Biochemist: The target is an acetyltransferase from Acetobacteraceae, possibly a single domain of it, and the binder is a nanobody.

Target sequence: MTDAEILGAQAPKHAVIYRDGDAVGMLLPITTSVWEVHCGAASAMRGKAALAAFRRLLSEFWFDHPEVQELIGVMKSEHLCARYNAARLGFERVNTSPIAWPDGTVRETADYRMKRP

Starting nanobody: EVQLVESGGGLVQPGGSLRLSCAASGFIVSLNDIAWFRQAPGKEREGVSGIDASDGTTYYADSVKGRFTISSDNAKNTVYLQMNSLRPEDTAVYYCARLVFGTDDFLDESGYSYWGKGTLVTVSS

The predicted pose of the binder on its target:
């Protein structure tokens, strides 16, 4: 499967992509030290295997990008990082607020943050 | 928190000019793909112009090529849309947004998250 198929969308050209088997991590800078992360895995890679792959991807990212201090995930119903897996990866929920989406609906959205270990 | 605030909208006569500003906070404009979109009353939102962070390439909808110019001021963390030769059909609420997931079309709104609240541009006699 391609990275785009696993993520469910095309990564922009400036994104940094990590892959471990059928797990993909896409990272986008917000600032020099704070980046946004999006994760996906093929449906055949589940549970502990997907979690372990994401941990390896993040470990590699932290090593490659010593300037980065914090990762942020914003959970939408259509995006790949499940809220359940975020806690197990070491993300903490820091905010939940109703957000108006471009389709006119208001949905509860959670911000997750992870500091450099 | 990531925020985008549009400004510079107003009432202008046909043939006139306006400069829109998109002030970003919580993220660095030069590290991100940013685009302008617009929505006229009763119409779907459409892409207008964008800047690709990777190489500085600019994009324009065919309807605005030659009349609109996108630019950025990194010191002010702001993206601008210079709109010249304005027409009544340019009347719309203008939004700026940050790209998260791309498509083959840089001006496809489905890839954008973190939208501003918009600024109204009215082109009328």
């Amino acid at each position: 499967m391609t990275d785009a198929e696993i993520l469910g969308a095309q990564a922009p050209k400036h994104a940094v992509i990590y892959r471990d088997g059928d797990a993909v991590g896409m990272l986008l800078p917000i600032t020099t030290s704070v980046w946004e992360v999006h994760c996906g895995a093929a449906s055949a890679m589940r549970g502990k295997a997907a979690l372990a792959a994401f941990r390896r991807l993040l470990s590699e990212f932290w090593f490659d990008h010593p300037e980065v201090q914090e990762l942020i995930g914003v959970m939408k119903s259509e995006h790949l990082c499940a809220r359940y897996n975020a806690a197990r990866l070491g993300f903490e929920r820091v905010n939940t607020s109703p957000i108006a989406w471009p389709d006119g609906t208001v949905r509860e959205t959670a911000d997750y943050r992870m500091k450099r270990p | 928190e990531v925020q985008l605030v549009e400004s510079g909208g107003g009432l202008v006569q046909p043939g006139g000019s306006l400069r829109l500003s998109c002030a970003a906070s919580g993220f660095i404009v030069s590290l991100n793909d940013i685009a302008w979109f617009r929505q006229a009353p009763g119409k779907e939102r459409e892409g207008v112009s964008g800047i690709d962070a990777s190489d500085g390439t600019t994009y324009y909808a065919d309807s605005v090529k030659g009349r609109f110019t996108i630019s950025s001021d990194n010191a002010k963390n702001t993206v601008y849309l210079q709109m010249n030769s304005l027409r009544p059909e340019d009347t719309a609420v203008y939004y700026c947004a940050r790209l998260v997931f791309g498509t083959d079309d840089f001006l496809d709104e489905s890839g954008y998250s973190y939208w501003g609240k918009g600024t109204l541009v009215t082109v009328s006699s």

What does the site look like?

Structural biologist: Numbering each chain sequentially, it includes the target's A9–H14 loop, strand residues around P29, E36 and H38, and a region near V74, I99, W101 and D111. Every structure and binding outcome here is computed rather than measured.

Biochemist: With the starting nanobody as the parent sequence, what does I28->A/L31->S/G102->S do to target engagement?

Structural biologist: Probably much weaker engagement, so the parent stays. Binder I28 and L31 originally rest against target T31, and G102 makes a backbone hydrogen bond with target Q10. Smaller CDR1 side chains may sacrifice packing, but the candidate has no reliable pose to confirm that.

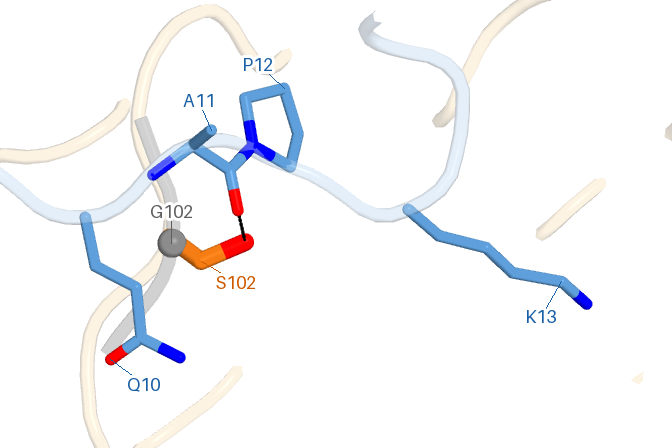
G102->S near target Q10–K13, with the old side chain gray, the new one orange and target residues blue. Dashes in these pictures mark polar contacts in a single prediction; some don't hold up in repeat predictions, and the text doesn't count them.

Biochemist: Rate G26->F/L31->D/D52->M: helps, hurts, or neutral?

Structural biologist: It's predicted to hurt badly, and is dropped. The binder trades greasy L31, beside target P29 and T31, for a charge, and gives up the D52 carboxylate that pairs with target K13. Either could be costly, though no dependable complex emerges.

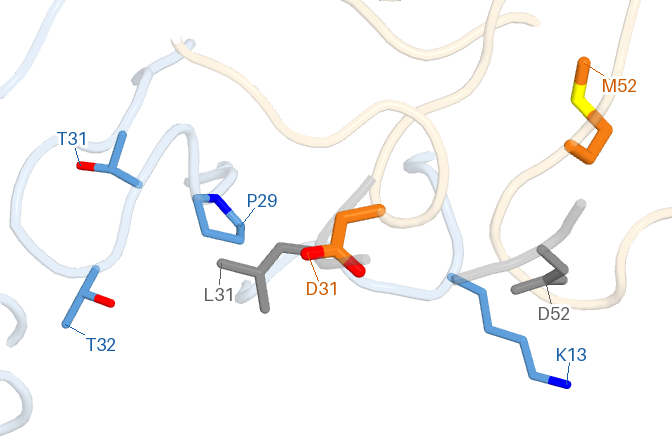
L31->D/D52->M with target K13, P29, T31 and T32.

Biochemist: Does F27->H/L99->M/S113->D improve binding, or is it a liability?

Structural biologist: It's a serious predicted liability, so we keep the parent. Of these binder residues, only F27 makes substantial contact, against target I30. Polar histidine may suit that neighbor less, but the candidate's placement is too uncertain to tell.

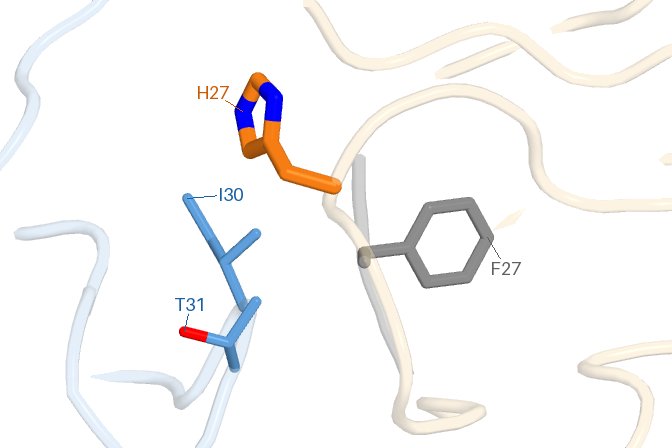
F27->H beside target I30 and T31, with the candidate laid onto the parent's pose.

Biochemist: Would G102->R make a stronger or a weaker candidate?

Structural biologist: Stronger, the model suggests, and it becomes the parent sequence. Arginine keeps glycine's backbone bond to target Q10 and lays its long side chain along Q10–K13, while binder L99 settles against target P12. The added packing apparently outweighs having a positive charge near target K13.

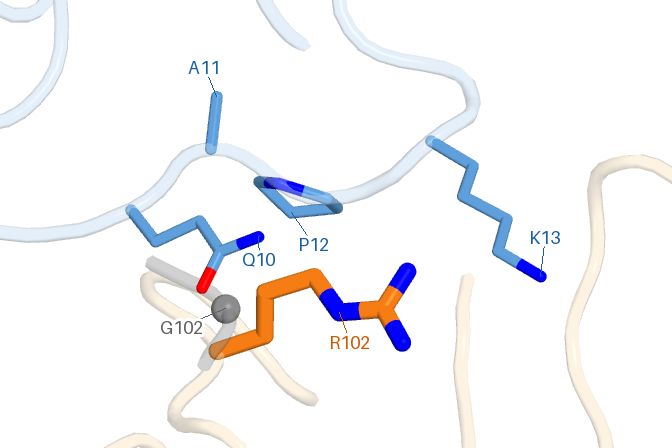
G102->R alongside target Q10–K13.

Biochemist: What do you predict for I28->D/Y112->F/Y114->R?

Structural biologist: Probably much stronger engagement, and all three carry forward. Binder D28 keeps the backbone bond to target I30 and the contact with T31. Where the tyrosines contributed little, F112 now nestles against target H38, V74 and K76, and R114 lies on target I99 and forms a salt bridge with D111. Some contacts along the target's A9–H14 loop come and go. The new CDR3 interactions plausibly explain the gain, though none is isolated.

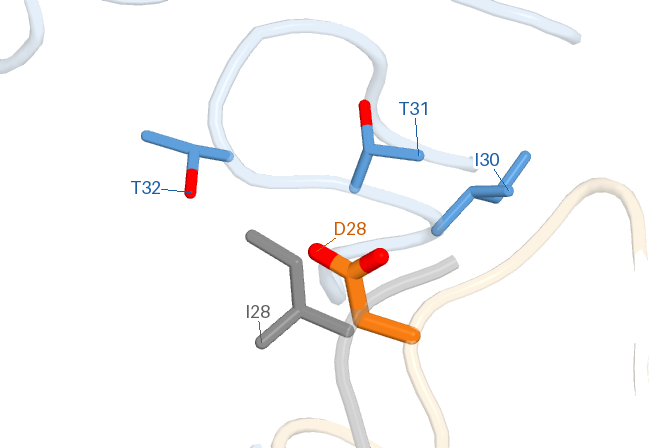
I28->D near target I30, T31 and T32.

Biochemist: Does L31->T/N32->W/R102->L help or hurt?

Structural biologist: It hurts greatly in the prediction, leaving the parent in place. Binder R102 only grazes the target in this parent, but L31 supplies packing and N32 hydrogen-bonds to the backbone of target I30. Bulky tryptophan might not fit there; without a credible pose, that's conjecture.

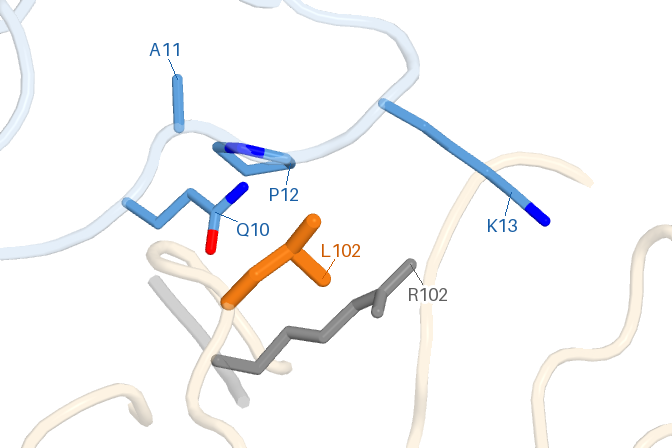
R102->L beside target Q10–K13.

Biochemist: Is R98->K/F101->Y/D108->W an improvement or a liability?

Structural biologist: A major liability, as modelled, and we discard it. In the parent, R98 pairs with target E36, and F101 sits among target A9, M26 and H38. Even conservative changes could disturb such close fits, as could the added tryptophan, but the model cannot settle on a complex.

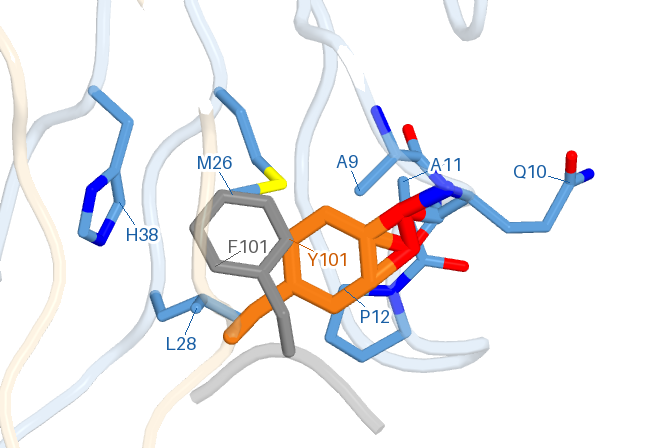
F101->Y amid target A9–P12, M26, L28 and H38.

Biochemist: Is T57->S/E109->P/G111->P stronger or weaker?

Structural biologist: Stronger, by prediction, and this is the new parent. Binder positions 109 and 111 previously skimmed the surface. Now P109 meets target P102, and P111 meets target A9 and W101. Proline rings suit these nonpolar neighbors and may also stiffen CDR3. Binder S57, like the threonine before it, makes no lasting contact.

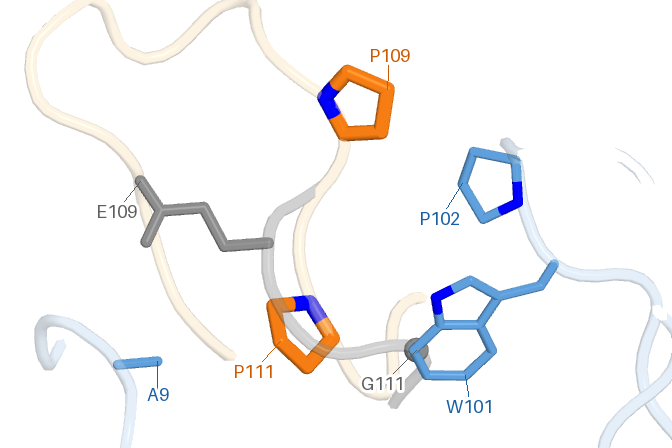
G111->P/E109->P with target A9, W101 and P102.

Biochemist: How would I34->L/S54->D/S113->T affect engagement?

Structural biologist: Probably no real change, so the parent stands. Binder D54 lies against target K13 and H14 just as serine did, without gaining a salt bridge. Binder position 34 stays off the interface, and 113 remains at its fringe.

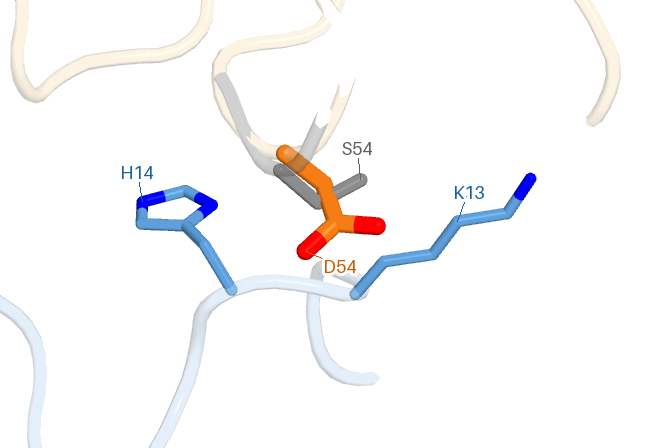
S54->D beside target K13 and H14.

Biochemist: How do you rate N32->P/V100->T/D104->S?

Structural biologist: It's expected to hurt, and isn't kept. Proline cannot donate a hydrogen bond, and binder position 32 loses its link to target I30. The more polar binder T100 retains valine's contact with target H38 but not L28. Binder R98 also loses its bond to the backbone of target P29, so the damage may be shared.

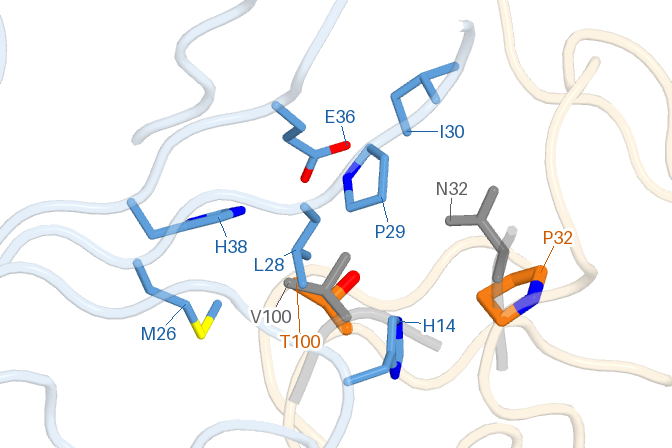
V100->T/N32->P near target H14, L28, P29, I30 and H38.

Biochemist: Does D33->Q/Y59->F/R114->K improve binding or undermine it?

Structural biologist: It undermines predicted binding severely, and the parent remains. Binder K114 keeps the charge but loses arginine's packing on target I99 and salt bridge to D111, perhaps for lack of reach. Binder positions 33 and 59 lose faint contacts, and CDR2 shifts, with D55 replacing D52 as the partner of target K13.

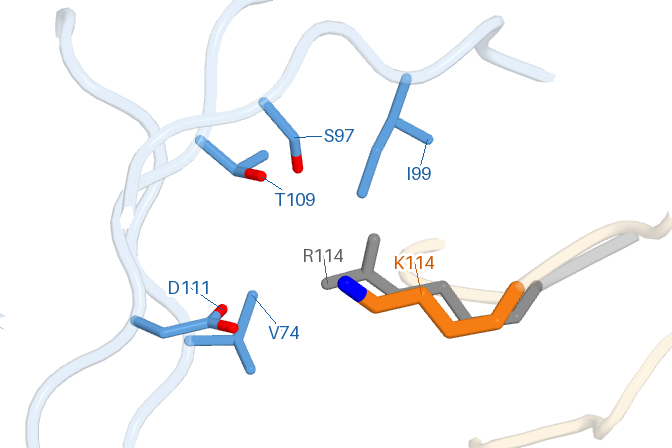
R114->K near target S97, I99 and D111.

Biochemist: Would G26->N/R98->I/F112->Y bind more strongly or more weakly?

Structural biologist: Far more weakly, the model indicates, so it's set aside. Binder I98 cannot reproduce arginine's bonds to target P29 and E36, and Y112 leaves the patch at target H38, V74 and M75. Binder R114 picks up target E36, apparently without compensating, while position 26 stays peripheral.

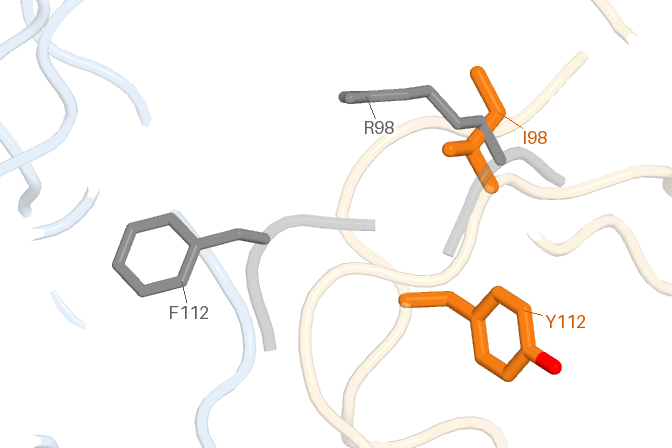
F112->Y/R98->I, with the parent laid onto the candidate's pose and no target residue close enough to draw.

Biochemist: What follows from G26->T/D33->T/R98->K?

Structural biologist: Probably weaker engagement, and we retain the parent. Binder K98 preserves the salt bridge with target E36 but not the backbone bond to P29, suggesting that arginine's branched tip does two jobs. Both threonines remain marginal, and binder D52 loses its pairing with target K13, which may also matter.

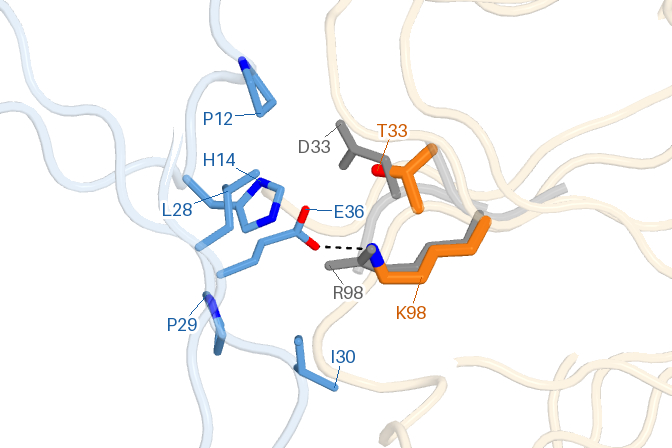
R98->K/D33->T near target P12, H14, P29 and E36.

Biochemist: Is D52->E/R98->S/R102->M helpful, harmful or neutral?

Structural biologist: Very harmful by this calculation, so it goes no further. Binder E52 still pairs with target K13, but S98 loses both of arginine's bonds, and M102 merely brushes the loop that R102 covers. Binder R114 also abandons target D111 for E36, perhaps filling the vacancy at the expense of its own site.

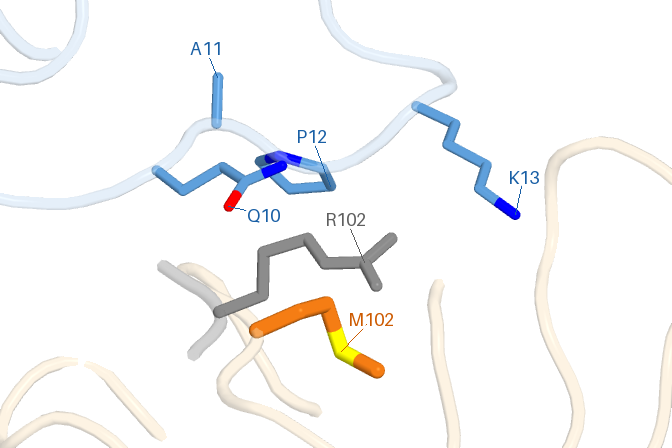
R102->M beside target Q10–K13.

Biochemist: Is F112->V an asset or a liability?

Structural biologist: A predicted liability, so phenylalanine stays. Binder V112 touches target W101 instead of H38, V74 and M75. Binder P109 and P111 lose contacts with target P102 and W101, and R98 loses its bond to target P29. This lone change suggests that the aromatic ring both fills its patch and positions the surrounding CDR3.

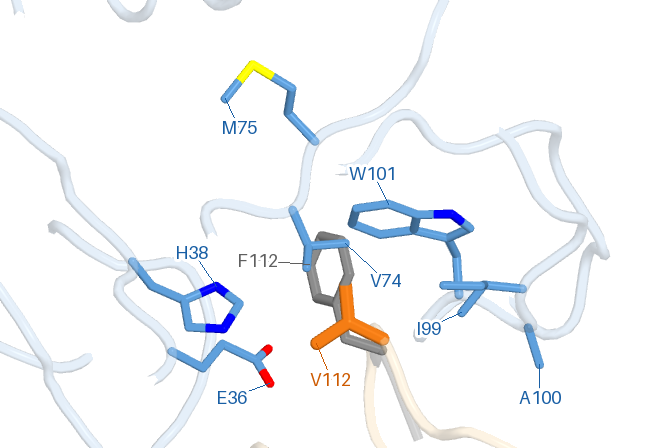
F112->V among target H38, V74, M75 and W101.

Biochemist: Which sequence comes out best overall?

Structural biologist: The one carrying I28->D/T57->S/G102->R/E109->P/G111->P/Y112->F/Y114->R. It has a confidently modelled interface and far better predicted binding than the start.

Its sequence: EVQLVESGGGLVQPGGSLRLSCAASGFDVSLNDIAWFRQAPGKEREGVSGIDASDGSTYYADSVKGRFTISSDNAKNTVYLQMNSLRPEDTAVYYCARLVFRTDDFLDPSPFSRWGKGTLVTVSS

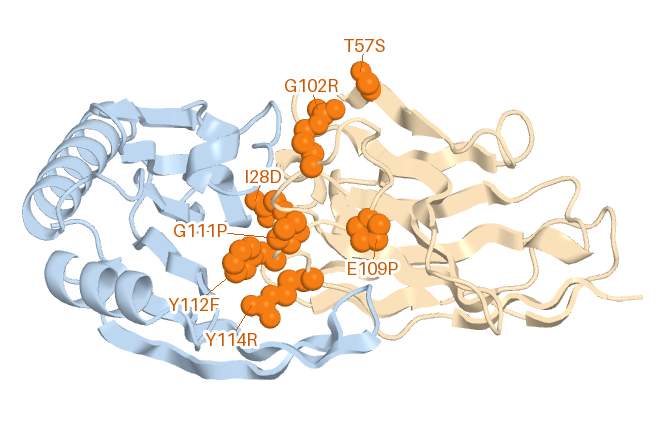
The whole final complex, with the target pale blue, the binder pale orange and side chains that differ from the start as orange spheres.

Biochemist: So what does this target want from a binder?

Structural biologist: The predictions favor a CDR3 with arginines at 98 and 114, facing target E36 and D111, and another at 102, along the Q10–K13 loop. Nonpolar packing comes from binder V100, F101 and F112 around target H38, and from prolines at 109 and 111 against target P102 and W101. In CDR1, they favor hydrophobic F27 and L31, with D28 and N32 hydrogen-bonding to the backbone of target I30. CDR2 supplies an acid at 52 for target K13.

They argue against shrinking binder F112 and, more tentatively, against restoring its hydroxyl, making L31 polar, or replacing N32, R98 or R114, even with lysine for the arginines. Only G102->R and F112->V are assessed alone; the other preferences are inferred from contacts and grouped changes.